Designing a minibinder against a CULT domain-containing protein

The target is a CULT domain-containing protein from Desulfatirhabdium butyrativorans.

Target sequence: MSMVSAADATALRLKGKPERFSDALLDPGIGVRRKRETASRKEPIRCVACREPVTEERYRIVVQDSHVHVFTNPYGIVFEIGCFELAPGCRLVGLHSDEFTWFAGFSWQIAVCCGCEGHLGWRFTSDIRVFWALVLDRLT

Starting binder: GKEERRAIRKEMKSLSKEERKEVMKEVLEEYKDLDPNDKEAVSMYQFFIILFMELDPDFAEDLRPAILLLSPGPGNGQ

This is the structural model for those sequences.
Amino acid sequence: MSMVSAADATALRLKGKPERFSDALLDPGIGVRRKRETASRKEPIRCVACREPVTEERYRIVVQDSHVHVFTNPYGIVFEIGCFELAPGCRLVGLHSDEFTWFAGFSWQIAVCCGCEGHLGWRFTSDIRVFWALVLDRLT
Amino acid sequence: GKEERRAIRKEMKSLSKEERKEVMKEVLEEYKDLDPNDKEAVSMYQFFIILFMELDPDFAEDLRPAILLLSPGPGNGQ
Repeated sequence: MSMVSAADATALRLKGKPERFSDALLDPGIGVRRKRETASRKEPIRCVACREPVTEERYRIVVQDSHVHVFTNPYGIVFEIGCFELAPGCRLVGLHSDEFTWFAGFSWQIAVCCGCEGHLGWRFTSDIRVFWALVLDRLT
Repeated sequence: GKEERRAIRKEMKSLSKEERKEVMKEVLEEYKDLDPNDKEAVSMYQFFIILFMELDPDFAEDLRPAILLLSPGPGNGQ
């Protein structure tokens, strides 16, 4: 049995499940601007390079009295980071390190975009807390 | 974007380790005078460093100075 069968191909075709004849005729969305405004709080925050969903507005948190921090690293790169409790669109790279940590008591791992593997920030971990510091100009 | 980076990764995997090491040397030379304010160049250099770290862990010593590109800074979170 193949991983992709004729039934799977048919399901993909039917995923545009026929906008039923009645749906097409009764589609007030074309003539009526019923935007999906109610989902705005859940809109993802996306990777600027590839548009992959990375995190969400509702996951913003405050760490050390601020959501936003501006830091310079040893290479001279200035990072404006936002703190998040979850970043489902990130993948971690490498082992934990506490060298040059911005947050005393936290170790860090490099976090990259799941979609394009571009660097997005770091996951910081302590004995009792985990959070993500994401570079804001790499998100949109 | 995503397709370009996938193509780069696929091409790098198709090279021998020795060929990848030559590419690494070329990348390190090209970015030796990186302007930290050139955000696009910084992002692309970071992509290459991560790629080399994942494909060839043996390159870690050659990459050590460049890994600072991906490091946080001194702990000054106030």

Every structure here is a computed model, and every binding outcome is a prediction rather than a measurement.

Does the binder substitution P65→A tend to improve or spoil predicted binding? It improves it, and this design becomes the parent for what follows. Proline and alanine alike only graze target Y75, at the end of the binder's interface helix 4. New contacts appear near the target's N-terminus, but they offer no clear explanation for the gain.

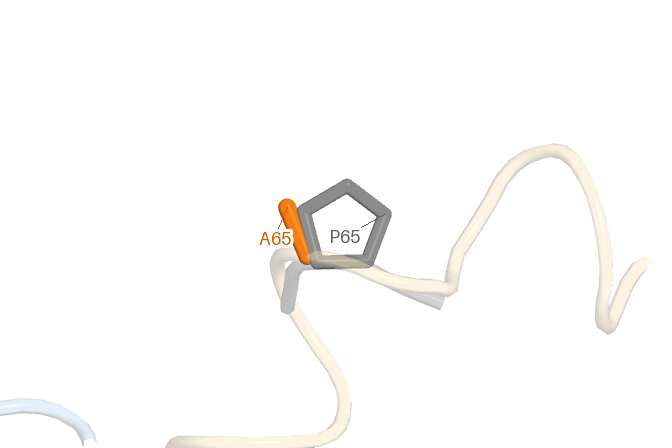
P65→A, with no target residue near enough to draw; in all close-ups, old side chains are gray, new ones orange and target residues blue. Dashes in these pictures mark polar contacts in a single prediction; the text follows the consensus of the predictions, so the two can differ.

Is predicted binding stronger or weaker with L69→G? Much weaker, so the parent stays. Glycine keeps the backbone hydrogen bond to target N73 but loses the leucine's contacts with target Y75 and I77. That hydrophobic patch apparently needs a side chain to cover it.

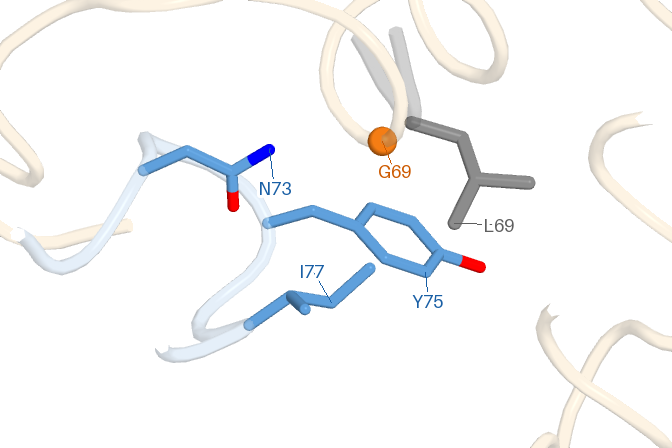
L69→G with target N73, Y75 and I77.

Suppose the parent acquires V23→L, Y45→V and L70→H: which way does predicted binding move? Sharply downward. Histidine 70 keeps the leucine's contact with target I110 and backbone bond to W122, but loses target H119, and the binder shifts. Positions 23 and 45 also give up minor contacts. A polar ring may suit this hydrophobic spot poorly, though the three changes cannot be separated.

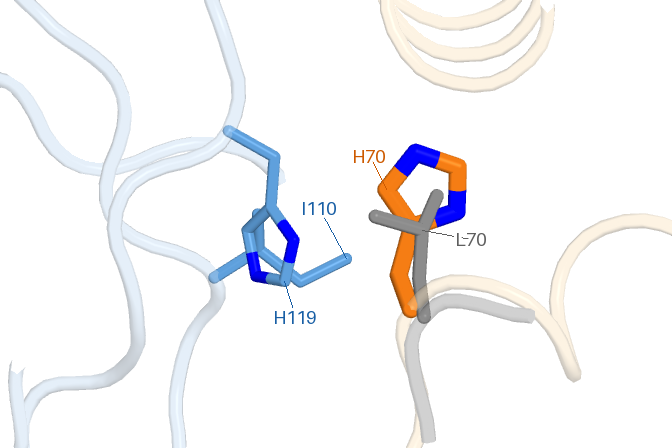
L70→H with target I110 and H119.

With M12→L, M44→E and S71→N, would the modelled binder hold on more firmly? Yes, and this becomes the parent. In a shifted pose, asparagine 71 keeps the serine's contacts with target N73 and P74, reaches F100, and hydrogen-bonds to the backbone of E99. Glutamate 44 forms a salt bridge with target K17, while position 12 has no lasting contact before or after. Either new polar link could contribute.

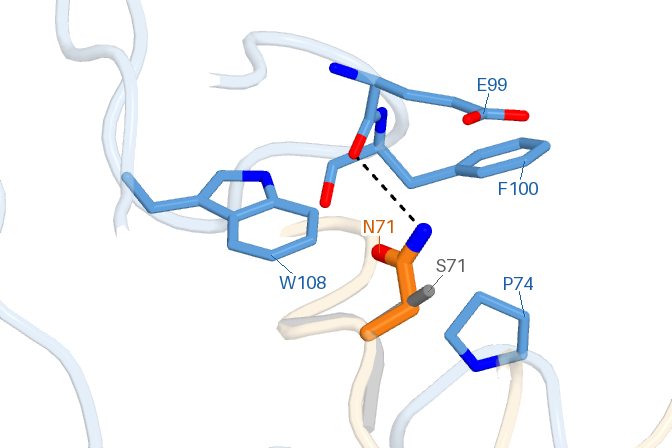
S71→N with target P74, E99, F100 and W108.

What would you expect E40→D, Q46→A and P72→L to do to binding? They are predicted to weaken it greatly. Binder P72 nestles among target W102, W108, W122 and F124, an aromatic cage well suited to a compact ring. Leucine lies against target H119 instead, and the pose moves. Alanine 46 also forfeits hydrogen bonds to target H119 and R138, so two losses coincide, while position 40 had little contact to lose.

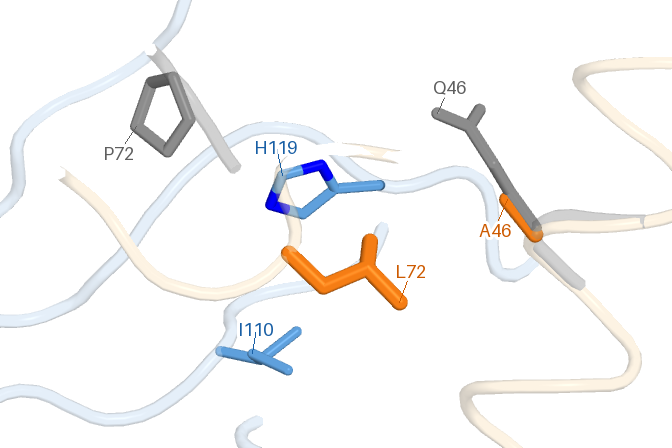
P72→L and Q46→A with target I110 and H119.

Do E40→D and Q46→A, this time with P72→K, improve or spoil predicted binding? They spoil it badly. The model cannot place this binder reliably, so there are no new contacts to interpret. The design lacks both the proline that filled the cage and the glutamine that bonded beside it.

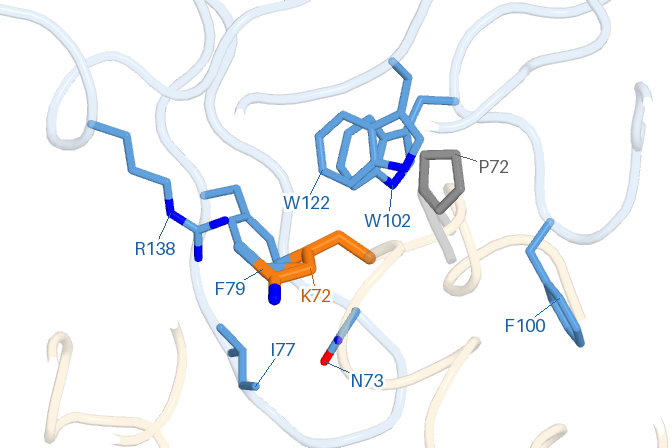
P72→K with target residues including F100, W102 and W122.

Stronger or weaker, if P72→K comes with E22→S? Much weaker in the prediction, again without a dependable placement. Binder Q46 is intact here, and E22 only brushed target A7. The likelier cause is therefore the exchange of a rigid ring for a long, flexible, charged chain at the cage.

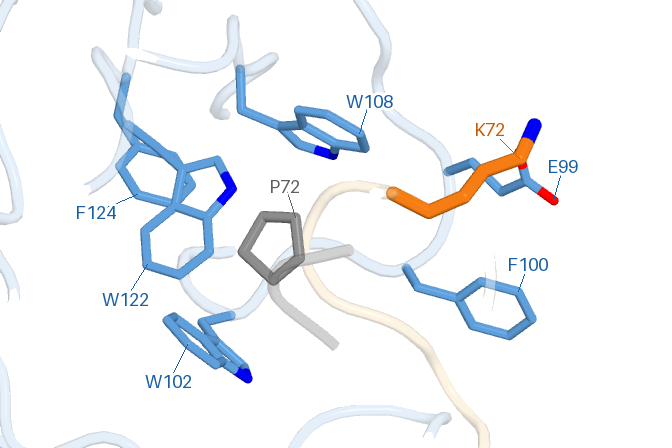
P72→K, laid onto the parent's pose, with target W102, W108, W122 and F124.

If the parent takes on R6→P, where does predicted binding go? It stays about level, and the parent is kept. The arginine in helix 1 hydrogen-bonds to the backbone of target G115, and proline makes no lasting contact. That bond seems dispensable.

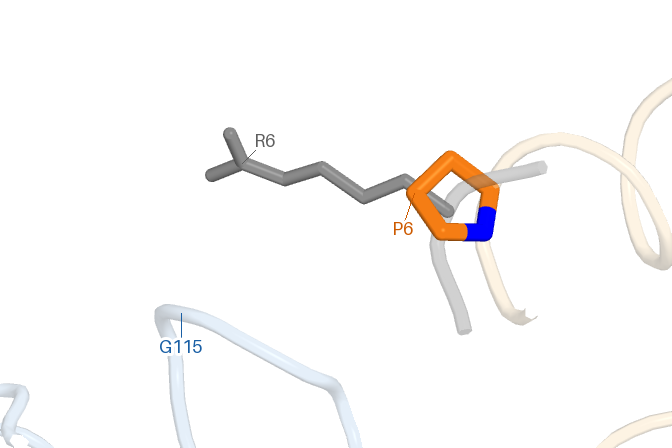
R6→P with target G115.

Would E40→K, L68→F and L70→R give a firmer modelled grip? No, a far looser one. Arginine 70 leaves target I110, H119 and W122 for P74 and F100. As the binder moves, positions 68 and 69 lose their backbone bonds to target N73, although lysine 40 finds target S22 and L26. A charge at the hydrophobic site of L70 is a plausible culprit, but it is not tested alone.

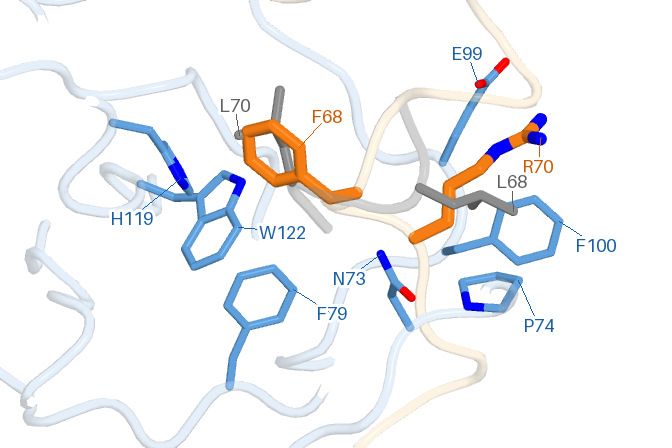
L70→R and L68→F with target residues including N73, P74, F100 and H119.

What should V23→S, V42→I and P72→R do to binding? The prediction is a large loss. Isoleucine 42 still meets target I77, and serine 23 drops a contact with target A7. Arginine 72 keeps a backbone bond to target W102 but lies outside the cage, against P74 and F100, in a shifted pose. Once again, a steep fall accompanies the loss of the proline.

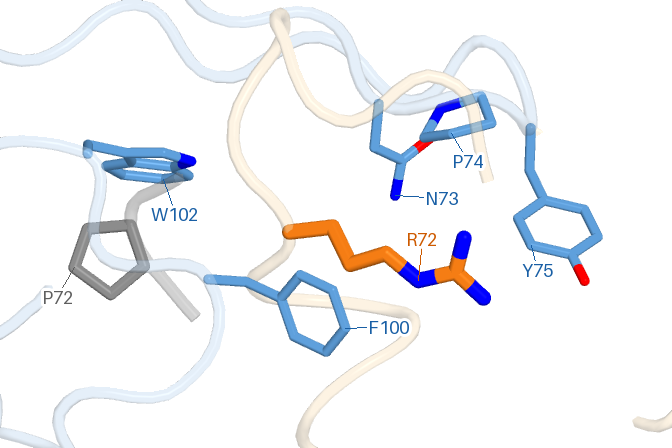
P72→R with target N73, P74, Y75, F100 and W102.

Do E18→K, L68→F and G77→S help or harm predicted binding? They seem to do neither, so the parent stays. Phenylalanine 68 preserves the leucine's contacts with target N73 and Y75 and adds P74 and F100, while positions 18 and 77 hardly engage the target. This tolerance strengthens the suspicion that L70→R caused the earlier drop.

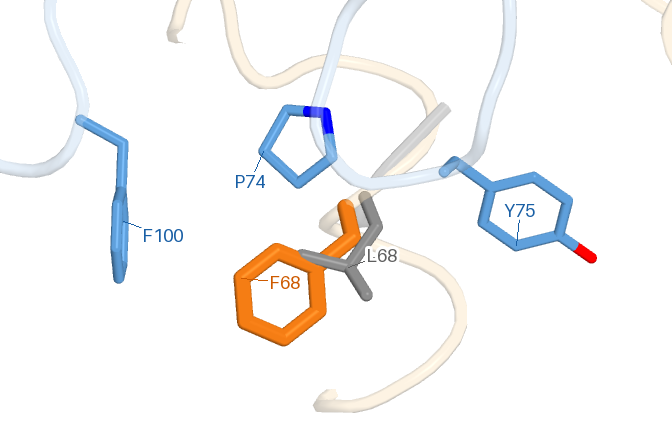
L68→F with target P74, Y75 and F100.

Is predicted binding stronger or weaker with L68→P? About equal, and the substitution is not kept. Proline retains the backbone bond to target N73 and the contact with Y75, so this position seems to accept quite different nonpolar shapes. Binder N71 loses its bond to target E99 at no evident cost.

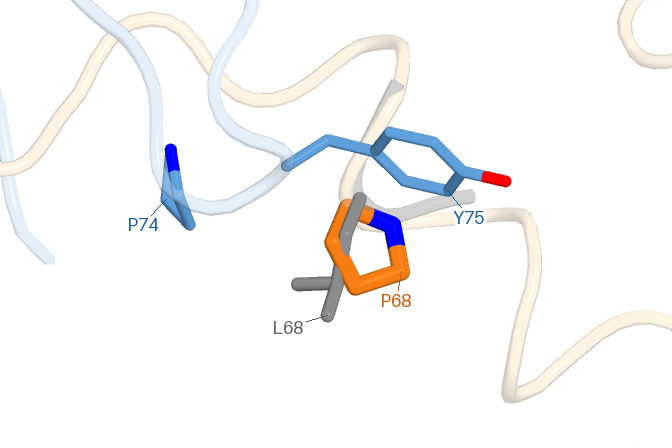
L68→P with target P74 and Y75.

Give the parent I8→H and E40→F: which way does predicted binding move? Upward, making this the new parent. Binder I8 rested against target L14, and E40 skimmed target E19 and F21, yet neither replacement holds a lasting contact. The contacts do not explain the gain, and neither substitution can claim it alone.

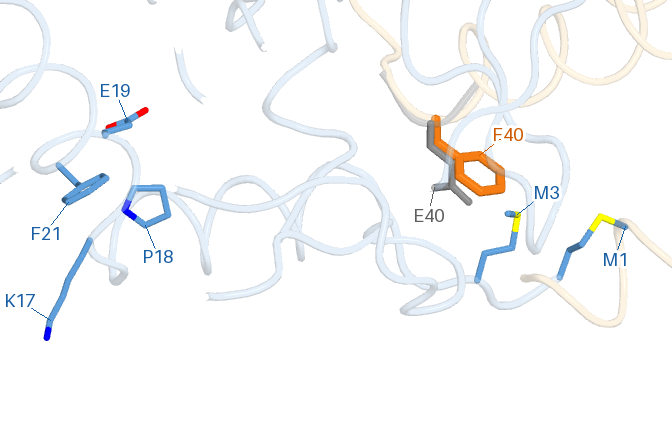
E40→F with target residues including K17, P18, E19 and F21.

Would the binder be expected to hold more firmly with K39→E, F40→D and G75→K? No, less firmly. Glutamate 39 replaces a salt bridge to target D137 with neighboring like charges. Lysine 75 touches target T72 but loses the glycine's backbone bond to it, and position 40 remains out of contact. Repulsion is a reasonable explanation, though it may not be the only one.

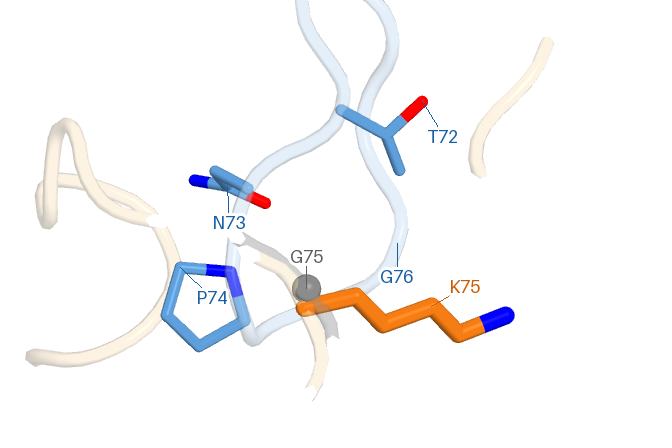
G75→K with target T72, N73, P74 and G76.

What do you expect from E4→Q? Essentially no change in predicted binding, and the parent stays. Neither side chain engages the target consistently. The backbone bond between binder G75 and target T72 disappears here too, which suggests that the reversed charge at 39 mattered more than this bond in the previous design.

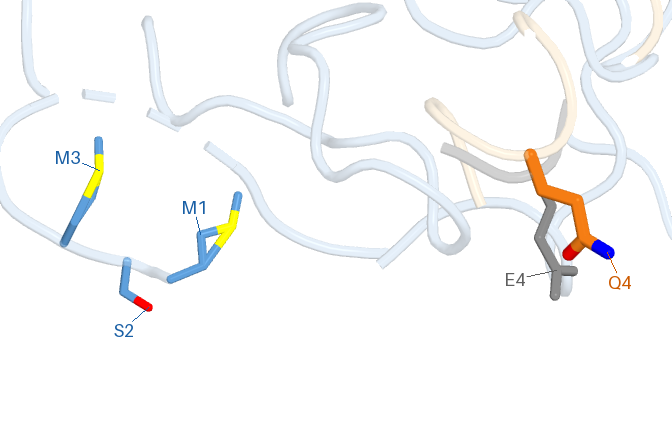
E4→Q with target M1, S2 and M3.

Do V42→E and E44→Y improve or spoil predicted binding? They spoil it severely. Glutamate 42 still touches target I77 and gains a salt bridge with R138, but binder Q46 loses its hold on target H119, and binder L34 leaves target Y75. Position 44 has no lasting contact in this parent or the new design. A charge beside hydrophobic I77 may disturb more than the bridge repays, although the tyrosine cannot be ruled out.

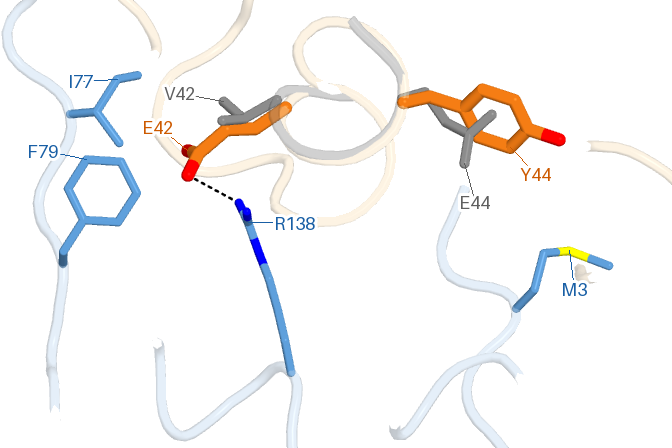
V42→E and E44→Y with target M3, I77, F79 and R138.

Stronger or weaker with K2→H? Neither: predicted binding is about equal, and the parent stands. Histidine keeps the lysine's contacts with target C50 and C116 and loses G115, which appears to matter little.

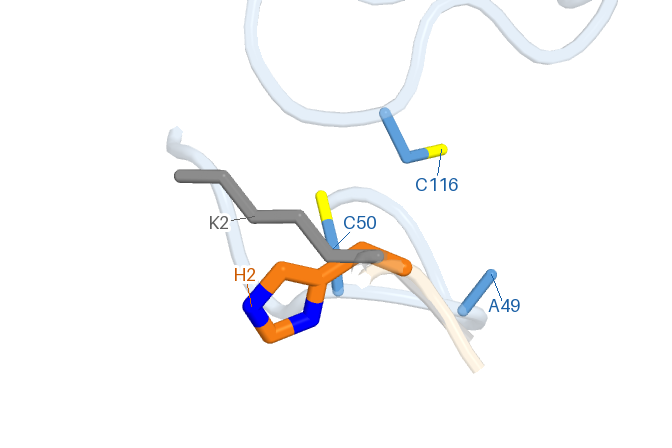
K2→H with target A49, C50 and C116.

The best design overall carries I8→H, M12→L, E40→F, M44→E, P65→A and S71→N, and is predicted to bind far better than the starting binder, with a confidently modelled interface.

Final binder: GKEERRAHRKELKSLSKEERKEVMKEVLEEYKDLDPNDKFAVSEYQFFIILFMELDPDFAEDLRAAILLLNPGPGNGQ

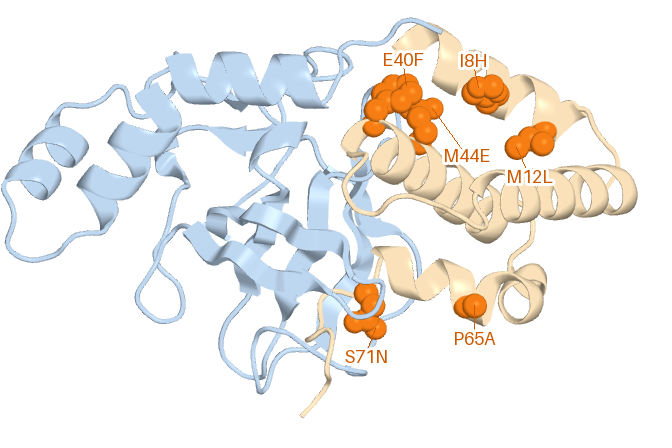
The final complex, with the target pale blue, the binder pale orange and the side chains that differ from the start as orange spheres.

So what does this target want? The predictions favor an interface centered on binder positions 69 to 72. Leucine 69 covers target Y75 and I77, leucine 70 meets I110 and H119, and proline 72 fills the cage of W102, W108, W122 and F124, with backbone hydrogen bonds securing the stretch. Asparagine suits position 71, though it arrives with other changes, and position 68 accepts leucine, phenylalanine or proline.

Along binder helix 3, the favored designs keep a positive charge at 39 for target D137, a small hydrophobic residue at 42 for I77, and glutamine at 46 for H119 and R138. Binder I50, against target V93, I110 and V112, and the salt bridges from binder R9 and E54 to target E117 and R91 are also present, but are never varied. Binder positions 2, 4 and 6 tolerate the changes tried.

The predictions argue against glycine at 69 and, on the evidence of combined substitutions, against polar or charged residues at 70, acids at 39 or 42, and replacing the proline at 72.